A nanobody against a CDI immunity protein, change by change

The nanobody covered a mixed surface on a CDI immunity protein domain-containing protein from Gammaproteobacteria: short strands bearing hydrophobic and aromatic side chains, bordered by acidic loops and helices. All structures and effects described here came from computed assessments of the interface, with no laboratory measurement behind them.

Target sequence: MMNEYIFNKIDCDNDKYWVIKSFFNSLNLSEKLLDGVSNIINRTGFVINEMYCHFPDLNNYDPEWHFEGIMFGVCEDEIVVPESVGFSYVRLACEKYLQLHPEDSAKVSTLLAQLP

Starting nanobody, numbered sequentially: QVQLVESGGGVVQPGRSLRLSCAASGSISFIFYVGWYRQAPGKQRELVASIRVPIGRTNYADSVKGRFTISRDNSKNTMYLQMNSLKPEDTAVYYCYAYLRSDPPGTIVPLQDYWGQGTQVTVSS

This is the structural model for those sequences.
Amino acid sequence: MMNEYIFNKIDCDNDKYWVIKSFFNSLNLSEKLLDGVSNIINRTGFVINEMYCHFPDLNNYDPEWHFEGIMFGVCEDEIVVPESVGFSYVRLACEKYLQLHPEDSAKVSTLLAQLP
Amino acid sequence: QVQLVESGGGVVQPGRSLRLSCAASGSISFIFYVGWYRQAPGKQRELVASIRVPIGRTNYADSVKGRFTISRDNSKNTMYLQMNSLKPEDTAVYYCYAYLRSDPPGTIVPLQDYWGQGTQVTVSS
């Protein structure tokens, strides 16, 4: 395979977390997976193309920011998950990324060491 | 260099309608959220209506439900607040607020927020 996805064979109908997997696949296709992971670890919301990851902001007066956990979005699809679930997918994405990009082992190790 | 410009405010009698427009200038690649807020003299700024653009979810303050409608045009560069059955209590400066992205594709950016300068709505007999 010339370029494999981070998460293969996403089942949009039966996988509860398909949006998160699609998010990381899309982030990697933009060659920004490790940058995105760094933002998530620091709880810094971001947008790239039509993908987004956001964290709660209880000081915002719009209740759309008062969710609990981590928000992931890809185009018109969105999921909010507990932080434990979100960070478990960050870890898994990093591990799969390393399989595809062993040359980045030092960067990946540094990021994995920062996960809660 | 993104600017939000409101228009459509004015002085009207109770029971009449106004439509506020919020035009976003600049190169915009993604809109996450648009909200209309208002502030009457001596009061805190309050949410009137909002839309989470990717998923289409709308929210309205209880005081305006059934009377106000937030919408977008097909170009996605202009958002509207249709205000029907206006009451003196609706008198305020109305502000457009948005979270959006203006940077080139393929870059990671923080969510950026923008406020308009506001447009006055006065409802009086």

At the start, the binder's CDR1 lay against the target's Tyr52, His54 and Trp65, CDR2 faced the acidic Asp62, Glu64 and Glu78, and CDR3 ran along the strand around Val47. Each candidate was made from the best design so far and compared with it.

The first candidate combined Pro110Tyr and Leu111Thr in CDR3, and it ranked far lower. Pro110 had only grazed the target's Gly45 and Phe46, while Leu111 had rested on Val47, His54 and Trp65. No reliable binding pose emerged, so losing the leucine's hydrophobic bulk or the proline's rigidity could only be suspected as causes.

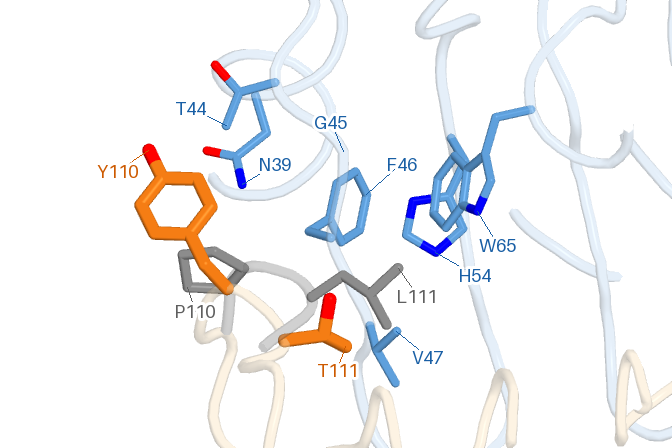
Pro110Tyr and Leu111Thr near the target's Phe46, Val47, His54 and Trp65, with old side chains gray, new ones orange and target residues blue. Throughout, dashed lines are the polar contacts of just the one model drawn; only those that persist from model to model count as bonds in the text.

With Tyr33Arg in CDR1 and Ile55Trp in CDR2, predicted affinity fell sharply. Tyr33 had hydrogen-bonded to the target's Asp62, and Ile55 had leaned on Glu78. Arginine might seem suited to an acidic neighbor, but this pair also yielded no trustworthy pose, leaving the cause unresolved.

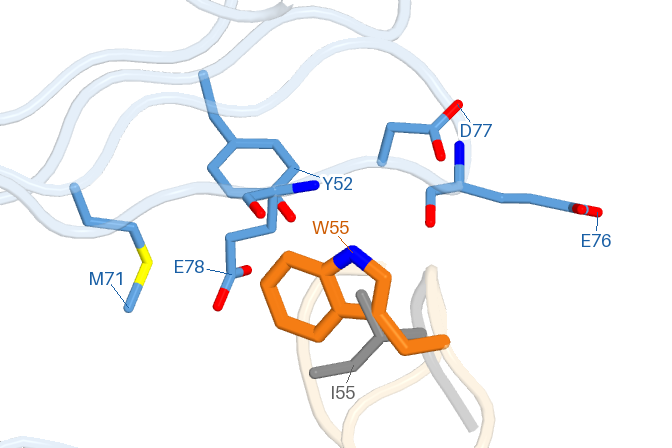
Ile55Trp, overlaid on the earlier pose, near the target's Met71, Glu76 and Glu78.

Tyr33Ile came next, together with Tyr99Leu in CDR3, and predicted affinity rose. The tyrosines' hydrogen bonds to the target's Asp62 and Asn60 disappeared. Ile33 now met Trp65, Leu99 kept the existing contact with that ring, and the binder's Asn59 gained contact with the target's Pro63. Nonpolar packing around the tryptophan may have outweighed the lost bonds. Both changes were carried forward.

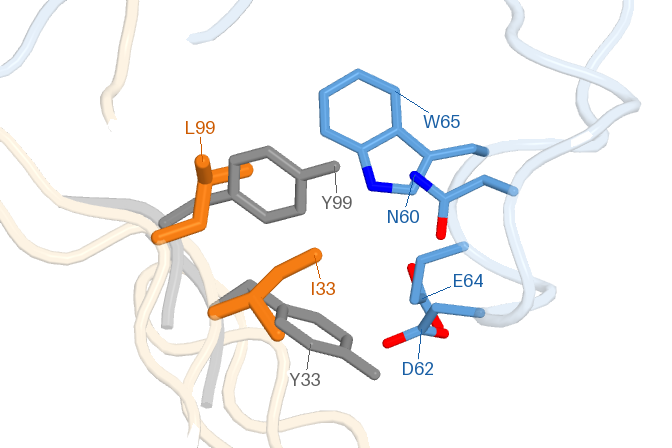
Tyr33Ile and Tyr99Leu beside the target's Asn60, Asp62 and Trp65.

A candidate with Phe32Leu in CDR1 and Leu111Val ranked much lower. Leu32 still touched the target's Tyr52, His54 and Trp65 but no longer reached Met71. Val111 merely brushed Val47 and His54, where leucine had made firm contact. Both side chains shrank, so looser packing was a plausible cause, though their shares could not be separated.

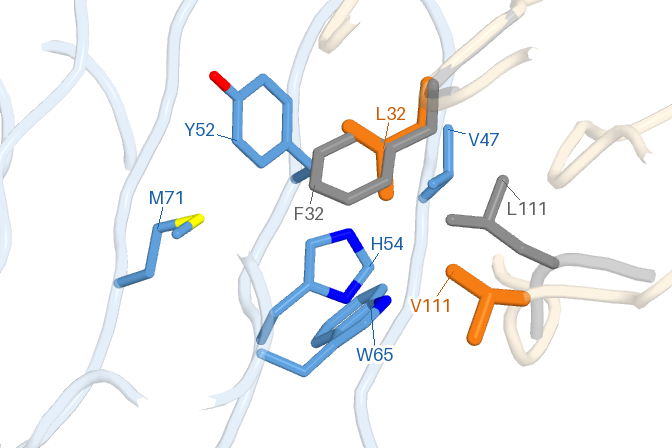
Phe32Leu and Leu111Val among the target's Val47, Tyr52, His54, Trp65 and Met71.

Phe30Leu in CDR1 with Ser50Ile in CDR2 brought a large drop in predicted affinity. Phe30 had spanned the target's Val47, Glu50 and Tyr52, whereas leucine reached only Val47. Ile50 lay against Glu64, lacking the hydroxyl that had bonded to Asp62. The binder's Leu47 shifted from the target's Asp62 to Pro63, while Phe32 lost Met71 and Ile33 lost Trp65, suggesting a wider disturbance.

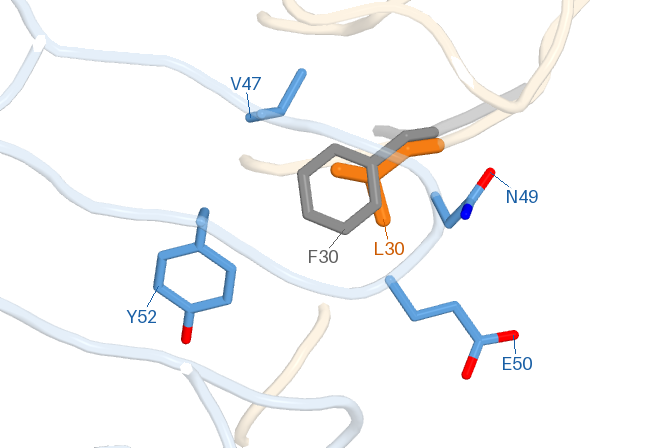
Phe30Leu beside the target's Val47, Glu50 and Tyr52.

Ile108Leu, alone in CDR3, left predicted affinity essentially unchanged. Leucine kept the contacts with the target's Asp35, Phe46 and Ile48 and lost only Lys32. This spot between helix and strand apparently accepted either isomer, but Ile108 stayed.

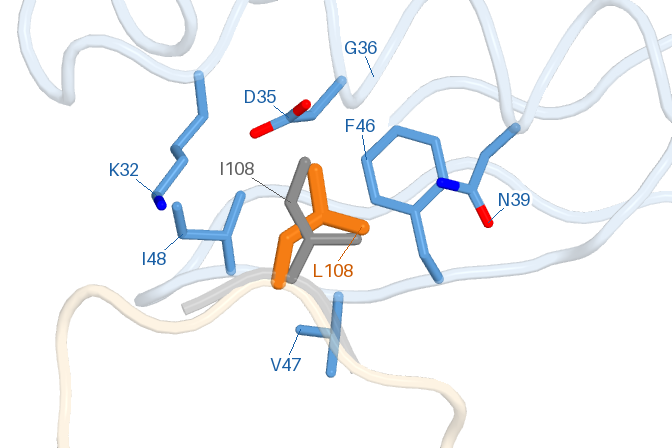
Ile108Leu beside the target's Lys32, Asp35, Phe46 and Ile48.

On its own, Phe30Ile ranked far lower. Isoleucine touched the target's Asn49 in place of Val47, Glu50 and Tyr52. The binder's Phe32 and Arg52 also lost the target's Met71, and Pro54 lost Tyr52. As with the earlier leucine, hydrophobicity alone seemed insufficient: the ring's reach probably helped seat its neighbors.

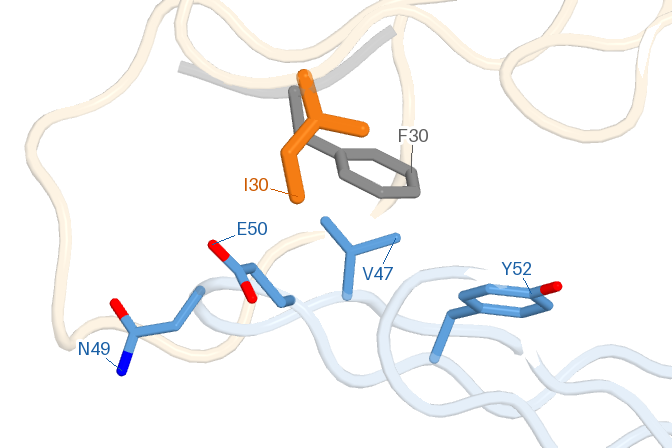
Phe30Ile near the target's Val47, Asn49, Glu50 and Tyr52.

Predicted affinity fell steeply when Pro110Asn was paired with Leu111Val. Like proline, Asn110 only skimmed the target, while Val111 held Val47 but gave up His54. The shorter side chain could have mattered, as could greater loop flexibility without the proline.

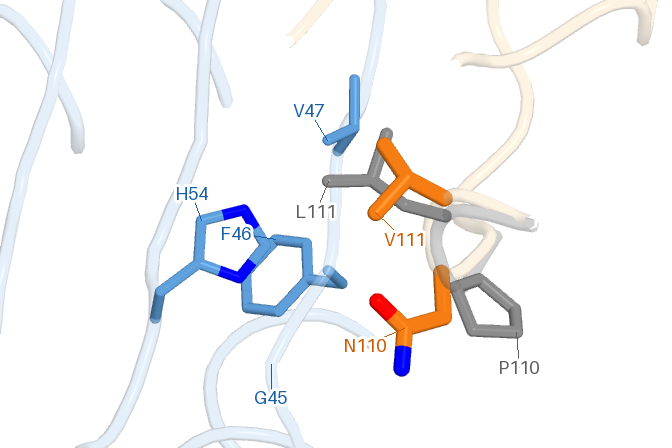
Pro110Asn and Leu111Val facing the target's Gly45, Phe46, Val47 and His54.

The single CDR2 change Arg52Met ranked far lower. Arginine had formed salt bridges with the target's Glu64 and Glu78 and lain against Met71. Methionine touched the target's Tyr52 and Glu64 but offered no charge, and the binder's Phe32 lost Met71. New contacts, including a salt bridge from the binder's Arg57 to Glu78, did not compensate. A positive charge between the glutamates therefore appeared important.

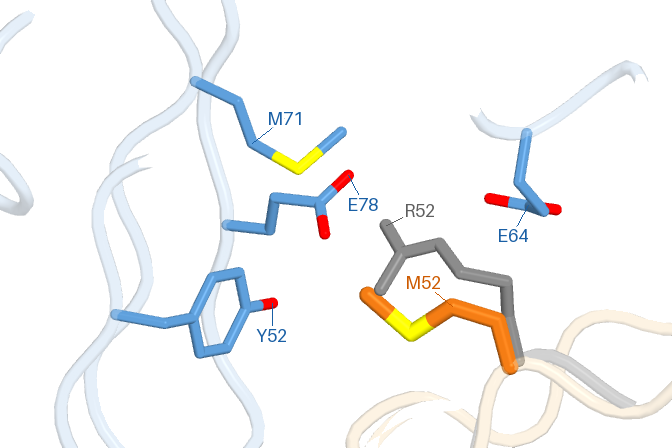
Arg52Met among the target's Tyr52, Glu64, Met71 and Glu78.

Leu99Tyr with Val109Gly in CDR3 raised predicted affinity. The restored tyrosine lay against the target's Trp65, as leucine had. Gly109 kept valine's backbone-to-backbone hydrogen bond with Val47, which needs no side chain, and the binder's Leu111 lost His54. These contacts did not explain the gain, though glycine may have let the loop settle more easily. This became the best design so far, retaining Ile33.

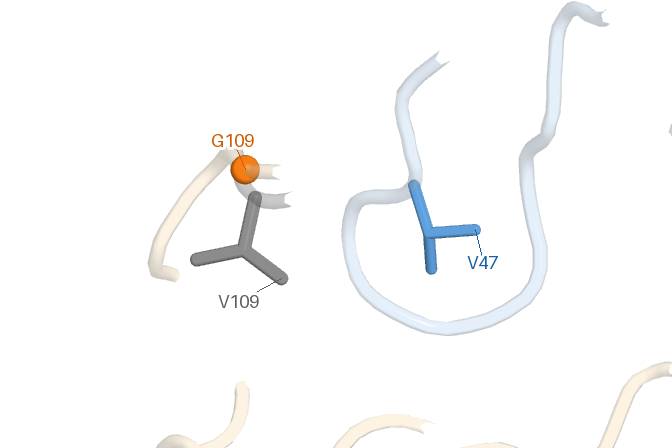
Val109Gly next to the target's Val47.

The candidate carrying Ile33Leu and Pro110Glu ranked about level. Leu33 traded the target's Trp65 for Asp62 and Glu64, and Glu110 reached Thr44. The binder's framework residues Tyr37 and Tyr97 gained hydrogen bonds to Asp62, while Arg52 lost Met71 and Asn59 lost Pro63. Gains and losses may have cancelled, and neither change was kept. Proline at 110 was evidently replaceable in this setting.

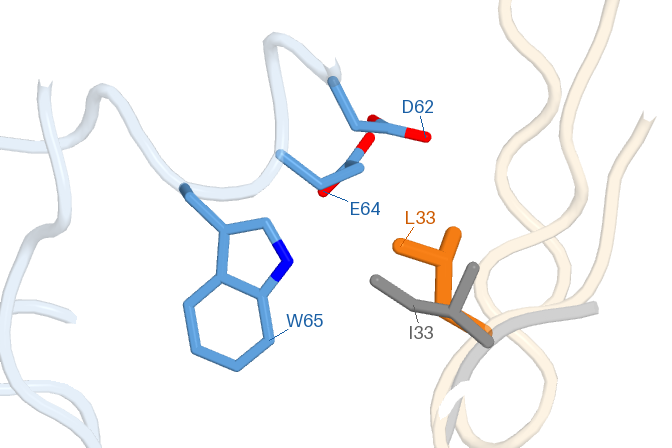
Ile33Leu near the target's Asp62, Glu64 and Trp65.

Ile33Tyr plus Thr107Leu in CDR3 lowered predicted affinity greatly. Tyr33 recovered its hydrogen bond to the target's Asp62 at the expense of Trp65, and Leu107, like threonine, hardly engaged the strand. The binder's Asn59 lost Pro63, and Arg101 lost Val47. The result was consistent with a preference for an aliphatic residue at 33, although Leu107 might have contributed.

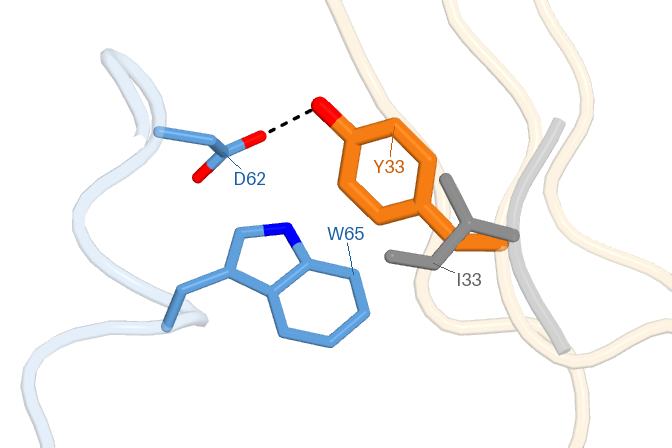
Ile33Tyr beside the target's Asp62 and Trp65.

Arg101Phe, a single change in CDR3, ranked higher. Both side chains lay against the target's Val47, and the arginine's original hydrogen bond to that residue's backbone was already absent in the best design so far. A nonpolar ring probably suited the valine better than a charged group that is costly to strip of water. Phe101 was carried forward.

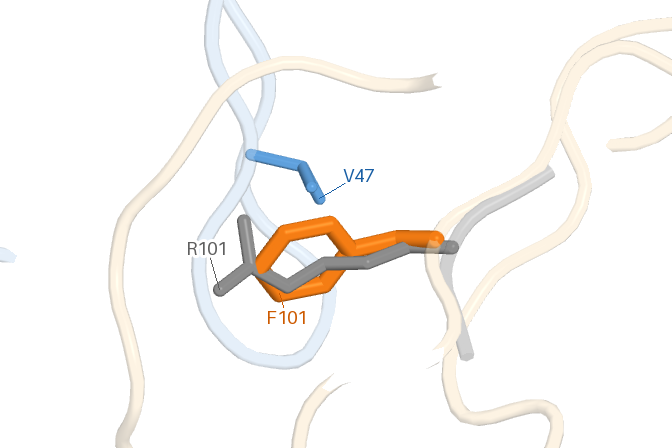
Arg101Phe against the target's Val47.

Under Phe32Arg and the CDR3 change Gly106Ser, predicted affinity fell a long way. Arg32 retained the target's Tyr52 but lost His54, Trp65 and Met71, and the binder's Pro54 and Ile55 lost their contacts with Tyr52 and Glu78. Ser106 preserved glycine's backbone hydrogen bond to Asn49, so replacing the ring with a charge in this largely aromatic patch was the likelier cause.

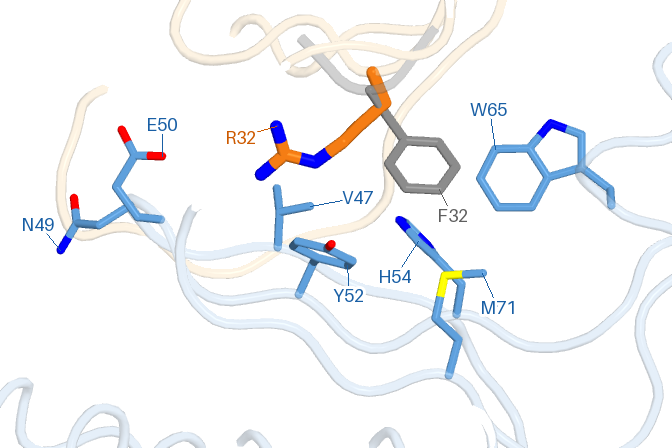
Phe32Arg near the target's Tyr52, His54, Trp65 and Met71.

Phe30Tyr with Tyr99Trp ranked lower, though less severely. Tyr30 kept the target's Val47 and Glu50 but lost Tyr52. Trp99 added His54 to its contact with Trp65, while the binder's Leu47 lost Tyr61. Either enlarged side chain may have nudged the binder out of its fit.

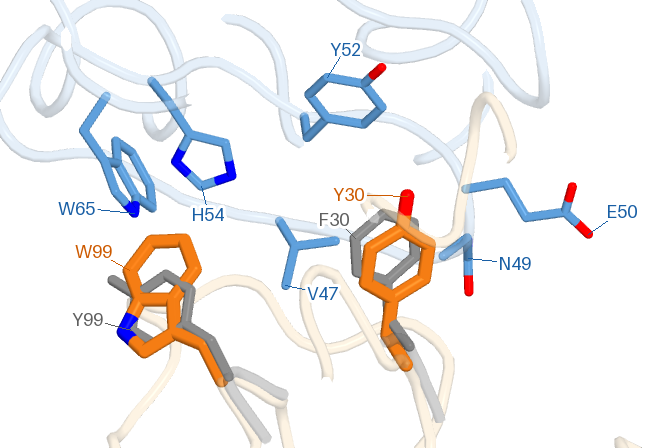
Phe30Tyr and Tyr99Trp along the target's Val47, Glu50, Tyr52, His54 and Trp65.

Arg52Ser with Leu111Arg sent predicted affinity far down. Serine could not replace the salt bridges to the target's Glu64 and Glu78, and arginine put a charge where leucine had met Val47. Either might have been disruptive, but no dependable pose was obtained to show how.

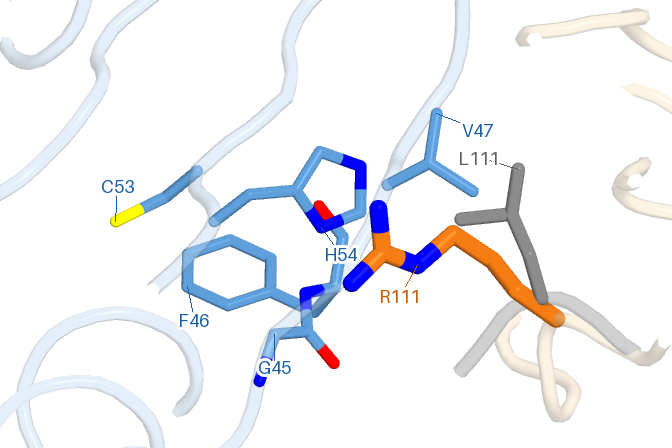
Leu111Arg, overlaid on the earlier pose, near the target's Phe46, Val47 and His54.

The best design overall carried Tyr33Ile, Arg101Phe and Val109Gly, with position 99 back at its original tyrosine. It ranked far higher than the start, and its interface was predicted with confidence.

Final sequence: QVQLVESGGGVVQPGRSLRLSCAASGSISFIFIVGWYRQAPGKQRELVASIRVPIGRTNYADSVKGRFTISRDNSKNTMYLQMNSLKPEDTAVYYCYAYLFSDPPGTIGPLQDYWGQGTQVTVSS

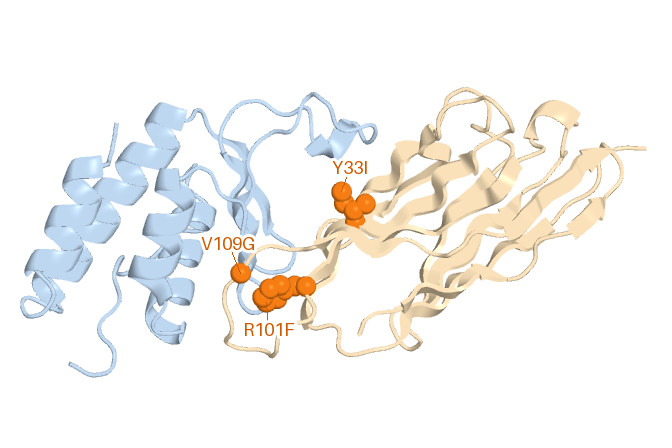
The final complex, with the target pale blue, the binder pale orange and side chains that differ from the start as orange spheres.

The predictions favored nonpolar cover for the target's strands and Trp65. That meant phenylalanine at binder position 30, across Val47, Glu50 and Tyr52, and at 32, among Tyr52, His54, Trp65 and Met71. It also meant Ile33 and Tyr99 against Trp65, and Phe101 and Leu111 against Val47. Either isoleucine or leucine served at 108, and the backbones of Gly106 and Gly109 bonded to the target's Asn49 and Val47.

At the acidic edge, the predictions favored Arg52 bridging the target's Glu64 and Glu78, accompanied by the binder's Arg57 and Asn59 on Glu64 and Ser50 on Asp62. The clearest changes to avoid were trading the ring at 30 for an aliphatic side chain and removing the charge at 52. Smaller or charged residues at 32 and 111 also fared poorly, though they were only tried alongside other changes.